# Editing a minibinder against the Obg domain of Ehrlichia chaffeensis GTPase Obg

Target sequence: MSFIDEAKVYLKAGNGGNGCSSFRREKFIEFGGPDGGNGGNGGNIVFATSNHINTLLYFRYKQHIKAENGNPGSGKKKSGSSGKDIIIKVPIGTQLYDEDGILIADLSSENQKVIVAQGGKGGTGNANYKTSTNRAPRYFTLGEAGEEKYITLKLKII

Starting binder: MKELFAYFEVGDKTLAVKFENLKEIIDVEFIDKVYEELREKYSDPEEFAKEFKKRLEKAGVKVTIKIASPEDADEAIEKLIQ

The predicted pose of the binder on its target:
């Protein structure tokens, strides 16, 4: 068996959005209690098989794949929207390897999906830290970075 | 380990604070208790910040503080994030 179709790609899953950083007073009036929302999760990078695709040619033209970041939380307890996943279609029989040559996934079946790079978790806003000791708690966290990696795709040929 | 950020009002100033090395959720209740205890004893923002940092670091929480006017507090927090 020869591995004729092979591609190396950089993957960056989306970062999580920050928790709401609008703890500061709006304009002229301080609102009672925390009202910040969570950030959204970053988008994942998903590889899915398709029986309509039989080559890795796409990856000669697109070697950097970045999923959408999650959006920050907003006031009024509104969570930020999550970033959209990117779904990458590959032929049935595609294998994914990390930089150390270790098999990450063997996409050998129809309708198979695998998350290859996980989006970052959204940060939390001050609405989730409301406690008894401070009537207007002002805590928040940042979103987490999405996974970042290089992978090698190898298409097995009969 | 997540970084936690917060604002605290002391006198006519705002403390922008970054916390690191937090253990789970219980640390937030502890931080709130320390803040309330110290605001009864210290009205000067500089003295408060020094003691606040000291108390929290003794408990294993890494603390970075910027003291700002309320209107500058968001800029102060942004500098802590960077």
């Amino acid at each position: 068996m020869s591995f004729i179709d092979e591609a190396k790609v950089y993957l960056k899953a989306g970062n999580g959005g920050n928790g709401c950083s609008s703890f500061r007073r709006e304009k002229f009036i301080e609102f009672g209690g925390p009202d910040g929302g969570n950030g959204g999760n970053g988008g994942n990078i998903v590889f899915a098989t398709s029986n309509h695709i039989n080559t890795l040619l796409y990856f000669r033209y697109k070697q950097h794949i970045k999923a959408e970041n999650g959006n920050p939380g907003s006031g009024k307890k509104k969570s930020g929207s999550s970033g959209k996943d990117i779904i990458i279609k590959v032929p049935i029989g595609t294998q994914l390897y990390d930089e150390d040559g270790i098999l990450i996934a063997d996409l050998s079946s129809e309708n198979q999906k695998v998350i290859v790079a996980q989006g970052g978790k959204g940060g939390t806003g001050n609405a989730n830290y409301k406690t008894s000791t401070n009537r207007a708690p002002r805590y928040f966290t940042l979103g987490e970075a999405g996974e970042e990696k290089y992978i090698t795709l190898k298409l097995k040929i009969i | 380990m997540k970084e936690l950020f917060a604002y605290f009002e002391v006198g006519d100033k705002t403390l922008a604070v970054k916390f690191e090395n937090l253990k789970e959720i219980i640390d937030v209740e502890f931080i709130d208790k320390v803040y309330e205890e110290l605001r009864e004893k210290y009205s000067d923002p500089e003295e408060f910040a020094k003691e606040f940092k000291k108390r929290l670091e003794k408990a294993g929480v890494k603390v970075t503080i910027k003291i700002a006017s309320p209107e500058d507090a968001d800029e102060a927090i942004e500098k802590l994030i960077q």

All structures and binding changes here were predicted by computer, and none was measured.

## Helix 1

Round 1 tried V28I, and the binder was predicted to hold the target about as tightly as before. Binder Val28 already rested on target Tyr139, and the larger isoleucine also reached Tyr129. That brought no evident benefit, so the starting design remained the running best.

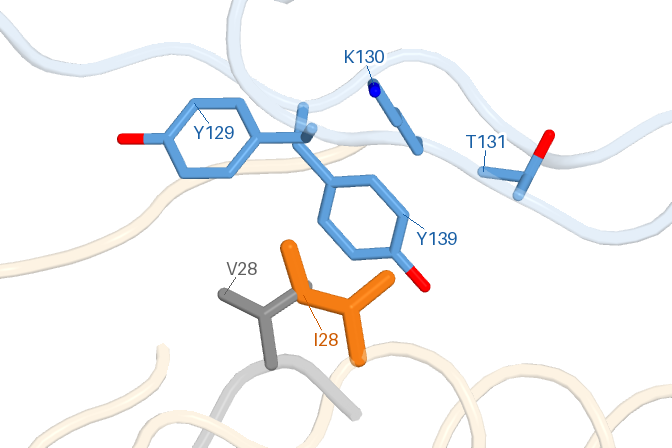
V28I, with the old side chain in gray, the new one in orange, and target Tyr129, Lys130, Thr131 and Tyr139 in blue. The close-ups each come from a single predicted structure, whose polar contacts are dashed; only those that persist from model to model count as bonds in the text.

Round 2 set E36Q against the running best, and computed binding was indistinguishable. Binder Glu36 only grazed target Thr133, while the neutral glutamine settled against it. The charge seemed dispensable, and the edit was not kept.

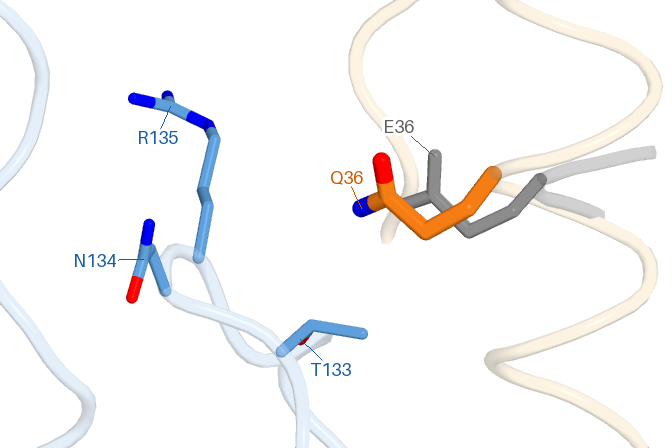
E36Q beside target Thr133, Asn134 and Arg135.

## Strand 1 and the helices

In round 3, the F5S variant showed poorer predicted recognition of the target. Like Phe5, binder Ser5 made a backbone-to-backbone hydrogen bond with target Phe140 and touched Phe140 and Leu142, but the pose shifted and binder Ile31 left target Tyr139. A small polar side chain probably covered this greasy patch less well than a ring.

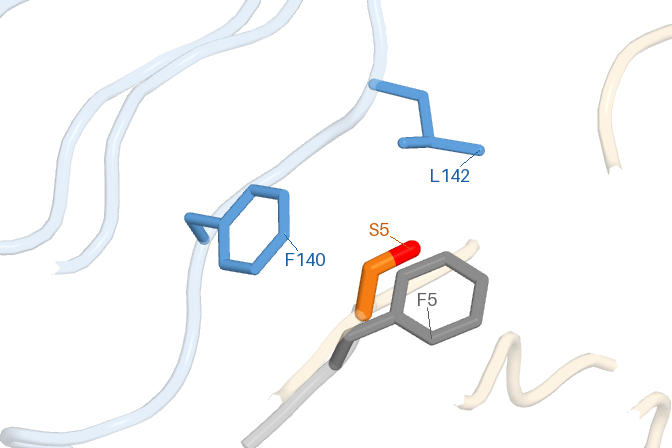
F5S with target Phe140 and Leu142.

Round 4's L4I/F5V/Y7E mutant looked like a step backward in the prediction. Originally, binder Leu4 lay on target Tyr139, Phe5 on target Phe140 and Leu142, and Tyr7 on target Phe23. The mutant could not be placed reliably, so its contacts were unknown. Losing both aromatic rings was a plausible cause, but no single edit could be blamed.

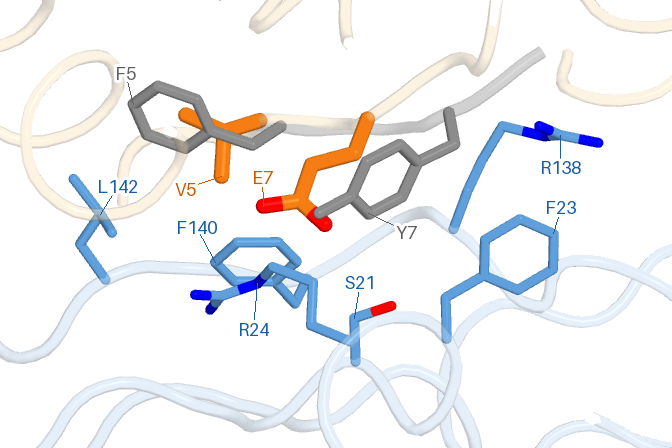
Y7E and F5V with target Ser21, Phe23, Arg24, Arg138, Phe140 and Leu142.

With I81L in round 5, modelled binding appeared about as tight as before. Either isomer gave helix 3 a hydrophobic contact with target Leu142. The pose moved, adding hydrogen bonds from binder Glu29 and Asp32 to target Thr133 and Asn134, respectively, but the running best stood.

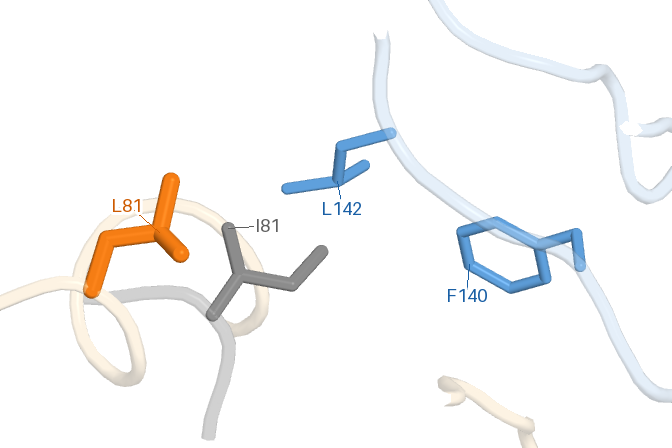
I81L near target Phe140 and Leu142.

Round 6 compared F8W/D32M/I81A with the running best and found predicted binding much the same. Binder position 8 moved from target Tyr139 to Pro137, and position 81 from target Leu142 to Phe140. Binder Met32 lay against target Pro137 and Tyr139, giving up the aspartate's hydrogen bonds to Thr131 and Tyr139. In the shifted pose, binder Phe19, Val28 and Ile31 also left that tyrosine. Gains and losses may have cancelled, and none of the edits was kept.

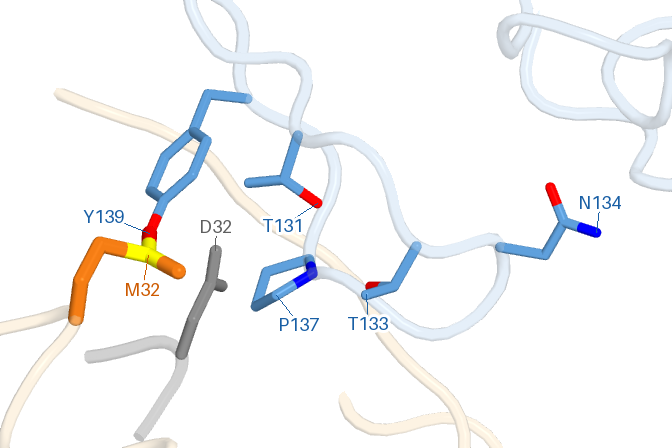
D32M among target Thr131, Thr133, Asn134, Pro137 and Tyr139.

In round 7's F5Y variant, predicted recognition was intact. Despite a shift in pose, binder Tyr5 preserved the backbone bond to target Phe140 and the packing against Phe140 and Leu142. This suggested that either aromatic ring suited the site, though the running best retained phenylalanine.

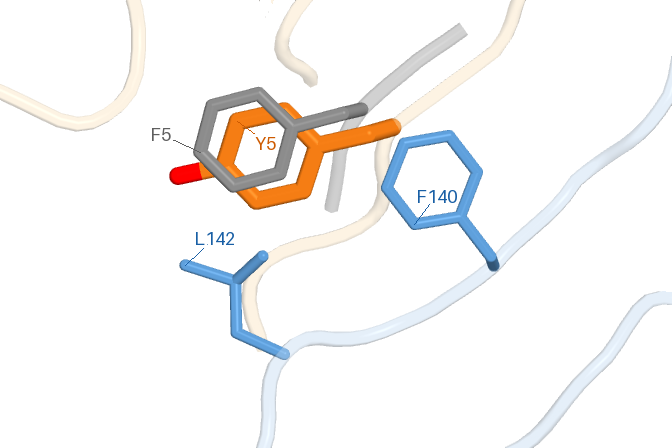
F5Y with target Phe140 and Leu142.

Honestly, E40K in round 8 looked like a wash in the model. Neither glutamate nor lysine at this helix 1 position had a lasting contact with the target, which probably explained why reversing the charge mattered so little. The edit was dropped.

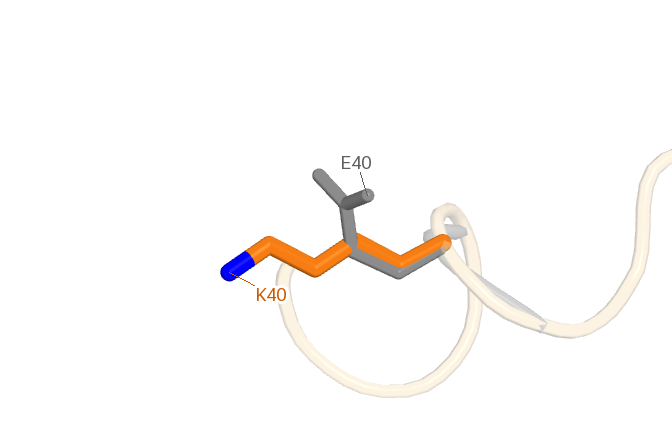
E40K, with the old binder overlaid on the new pose and no target residue near enough to draw.

## The strands, a loop and neighboring helix positions

With T14V in round 9, the binder was predicted to bind more tightly. Thr14 on binder strand 2 had no consistent partner, whereas valine packed against target Phe23. Swapping a hydroxyl for a methyl kept the shape and presumably offered that ring a better nonpolar surface. Binder Ala73 also met Phe23, while binder Asp74 and Tyr7 gained hydrogen bonds to the target backbone at Phe23 and Ser21, respectively. This became the running best.

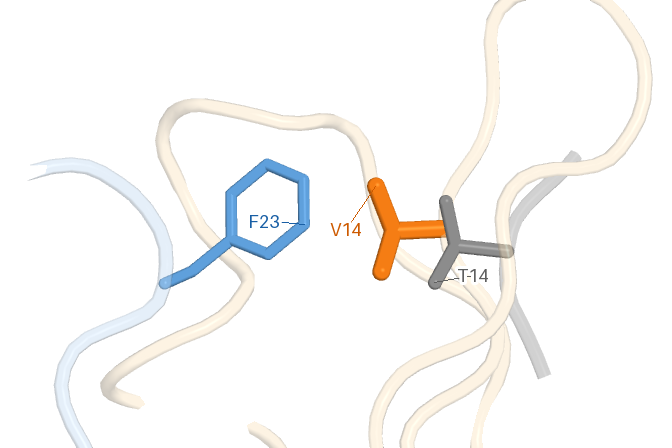
T14V beside target Phe23.

Round 10 set F5I against the new running best, and computed binding was far inferior. Binder Phe5 had paired with target Phe140 and covered Leu142, but the isoleucine variant had no trustworthy pose. Hydrophobicity alone seemed insufficient, perhaps because a side chain branched near the backbone could not mimic a flat ring.

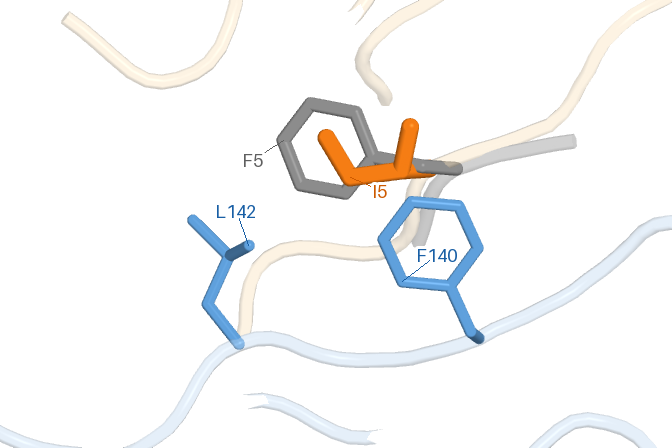
F5I with target Phe140 and Leu142.

In round 11, the E9D/V28T/K33R variant recognized the target less well in the model. Shortening binder Glu9 to aspartate moved its contact from target Phe23 to Phe31. Binder Thr28 kept target Tyr139 and added Tyr129, while position 33 had no stable contact before or after. Leaving Phe23 may have hurt, but the edits were not separated, and the set was discarded.

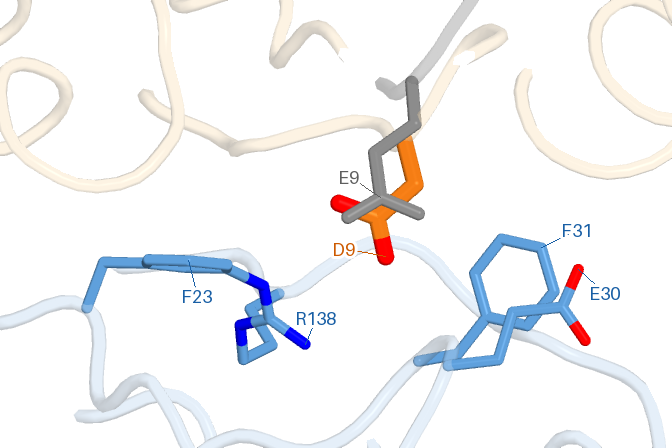
E9D with target Phe23, Glu30, Phe31 and Arg138.

Round 12's F5M mutant looked like a setback for predicted binding. Binder Met5 retained the backbone bond to target Phe140 and still touched Phe140 and Leu142, so the contacts alone did not explain it. A flexible chain probably fitted less well than a rigid ring, and Phe5 stayed.

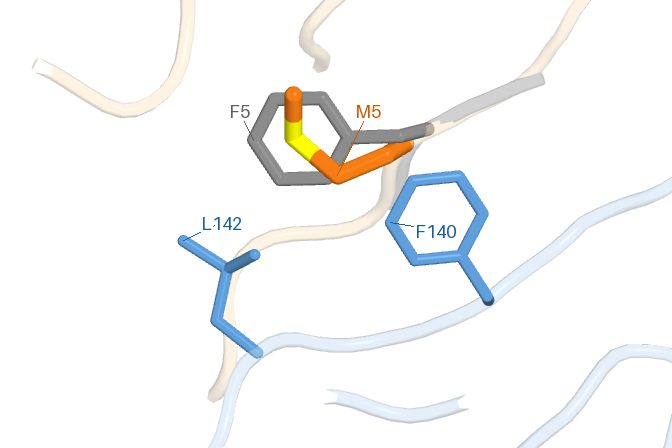
F5M with target Phe140 and Leu142.

With I26P in round 13, modelled binding appeared slightly tighter. Neither residue in this binder loop engaged the target steadily, leaving the gain unexplained by contacts. Proline restricts the backbone and may have steadied the loop. The edit joined T14V in the running best.

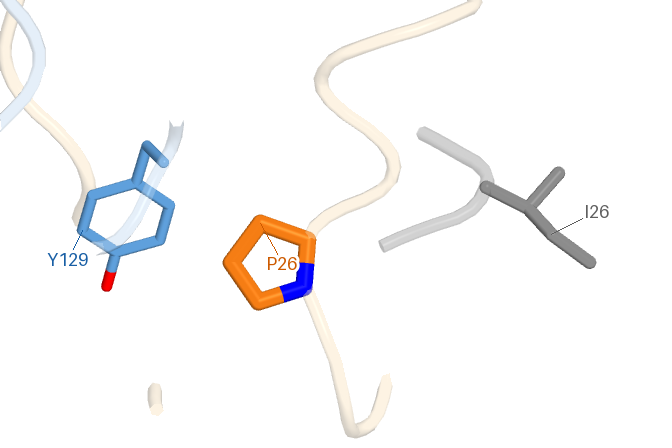
I26P near target Tyr129, with the old binder overlaid on the new pose.

## Strand 1 and the surrounding contacts

Round 14 weighed Y7G against the running best, and predicted binding was inferior. Binder Tyr7 had packed against target Phe23 and Arg138 and hydrogen-bonded to the backbones of Ser21 and Arg138. Glycine merely brushed the target, and binder Glu9 and Val14 lost Phe23 too. The tyrosine therefore seemed to organize this patch, and glycine's flexibility may also have loosened the strand.

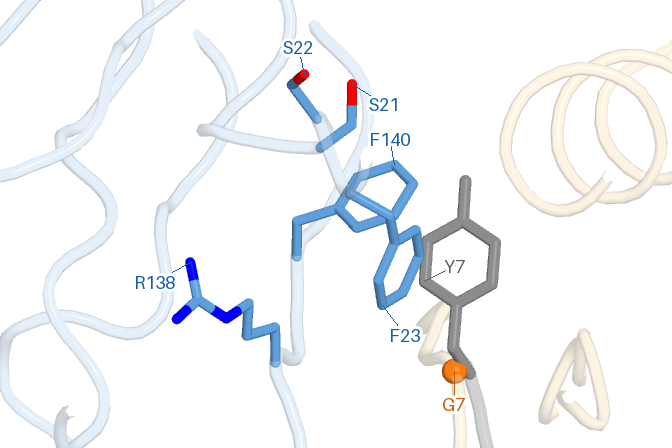
Y7G with target Ser21, Ser22, Phe23, Arg138 and Phe140.

In round 15's F8M/V28T/I77M variant, computed recognition was slightly better. Binder position 8 moved from target Tyr139 to Pro137. Binder Thr28 kept target Tyr129 and Tyr139 but not Thr131, and binder Met77 stayed on target Phe140 as isoleucine had. Meanwhile, binder Tyr35 gained packing against target Arg135 and Pro137, plus a hydrogen bond to the Arg135 backbone. That closer engagement of the target loop may have helped, though no edit could be credited alone. All three were carried forward.

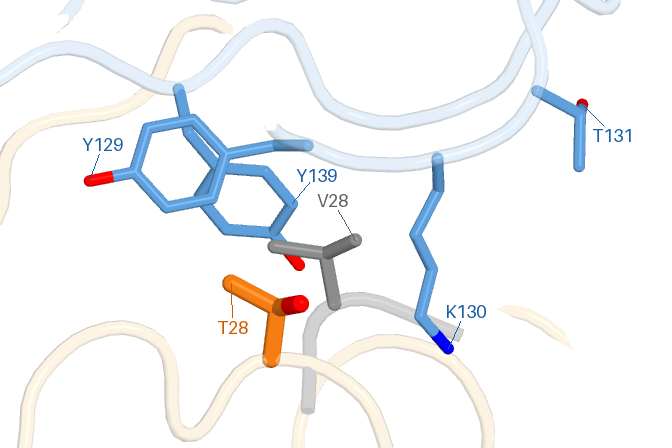
V28T with target Tyr129, Lys130, Thr131 and Tyr139.

Round 16's E9T mutant looked like a wash for predicted affinity. Binder Glu9 had touched target Phe23 and formed a salt bridge with Arg138, whereas threonine leaned on target Phe28. A new salt bridge between binder Glu71 and target Arg25 may have compensated. The running best kept Glu9.

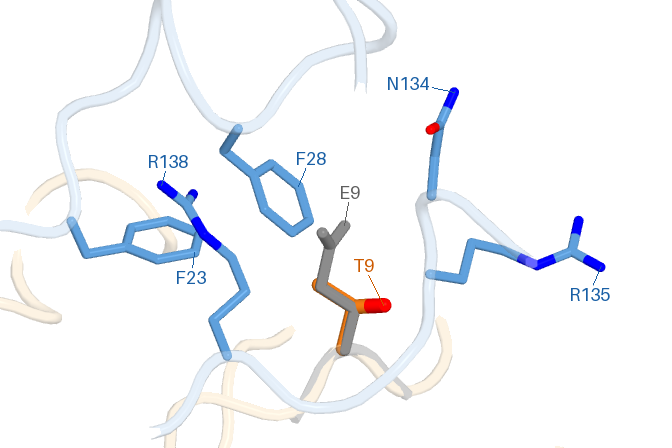
E9T with target Phe23, Phe28, Asn134, Arg135 and Arg138.

With M8W in round 17, predicted binding was probably weaker. Binder Trp8 kept the methionine's contact with target Pro137 and added Tyr139, but binder Tyr35 lost its packing against target Arg135 and Pro137. The bulky indole may have crowded Tyr35 in this design, although tryptophan had been tolerated alongside other edits in round 6. Met8 was retained.

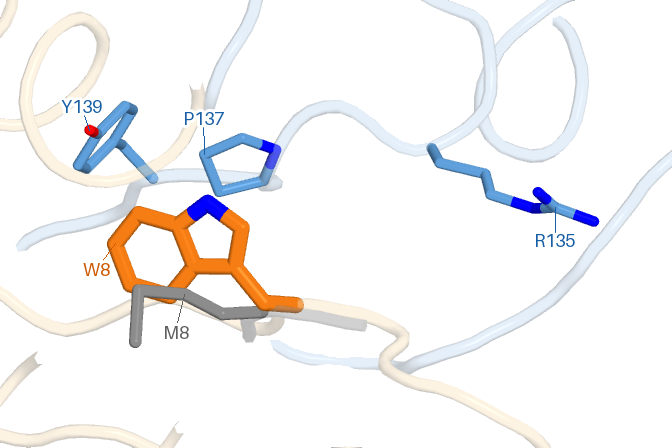
M8W with target Arg135, Pro137 and Tyr139.

## The whole interface

The best design overall came from round 15 and carried F8M/T14V/I26P/V28T/I77M. Its predicted binding was far better than the starting binder's, with moderate confidence in the modelled interface.

Final binder: MKELFAYMEVGDKVLAVKFENLKEIPDTEFIDKVYEELREKYSDPEEFAKEFKKRLEKAGVKVTIKIASPEDADEAMEKLIQ

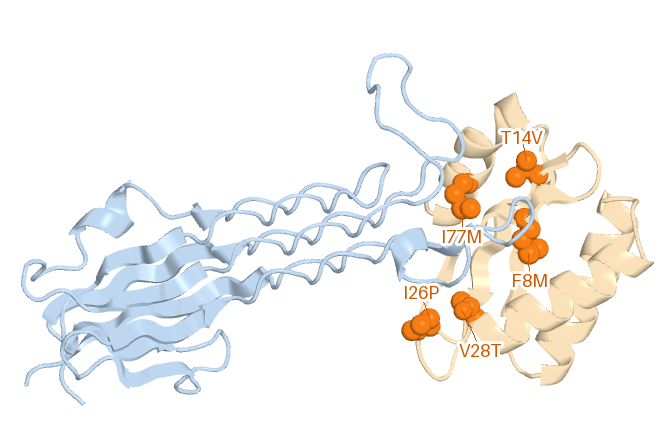
The final complex, with the target in pale blue, the binder in pale orange and the side chains that differ from the start as orange spheres.

The predictions favored a binder strand hydrogen-bonded to the target backbone at Arg138 and Phe140. On that strand, they favored phenylalanine or tyrosine at position 5, over target Phe140 and Leu142, and tyrosine at position 7, reaching target Ser21 and Phe23. Nonpolar valine at binder position 14, also against Phe23, gave the clearest gain from a single edit.

Around this core, the favored design surrounded target Tyr139 with binder Leu4, Ala6, Thr28, Ile31 and Asp32, and covered target Phe140 with hydrophobic binder residues 77 and 81. Smaller predicted gains came with binder Pro26 and with Met8, Thr28 and Met77 as a group.

The predictions argued against serine, methionine and especially isoleucine at binder position 5, glycine at 7, and probably tryptophan at 8 in the final design. Changing the charge at binder position 36 or 40 offered no predicted benefit.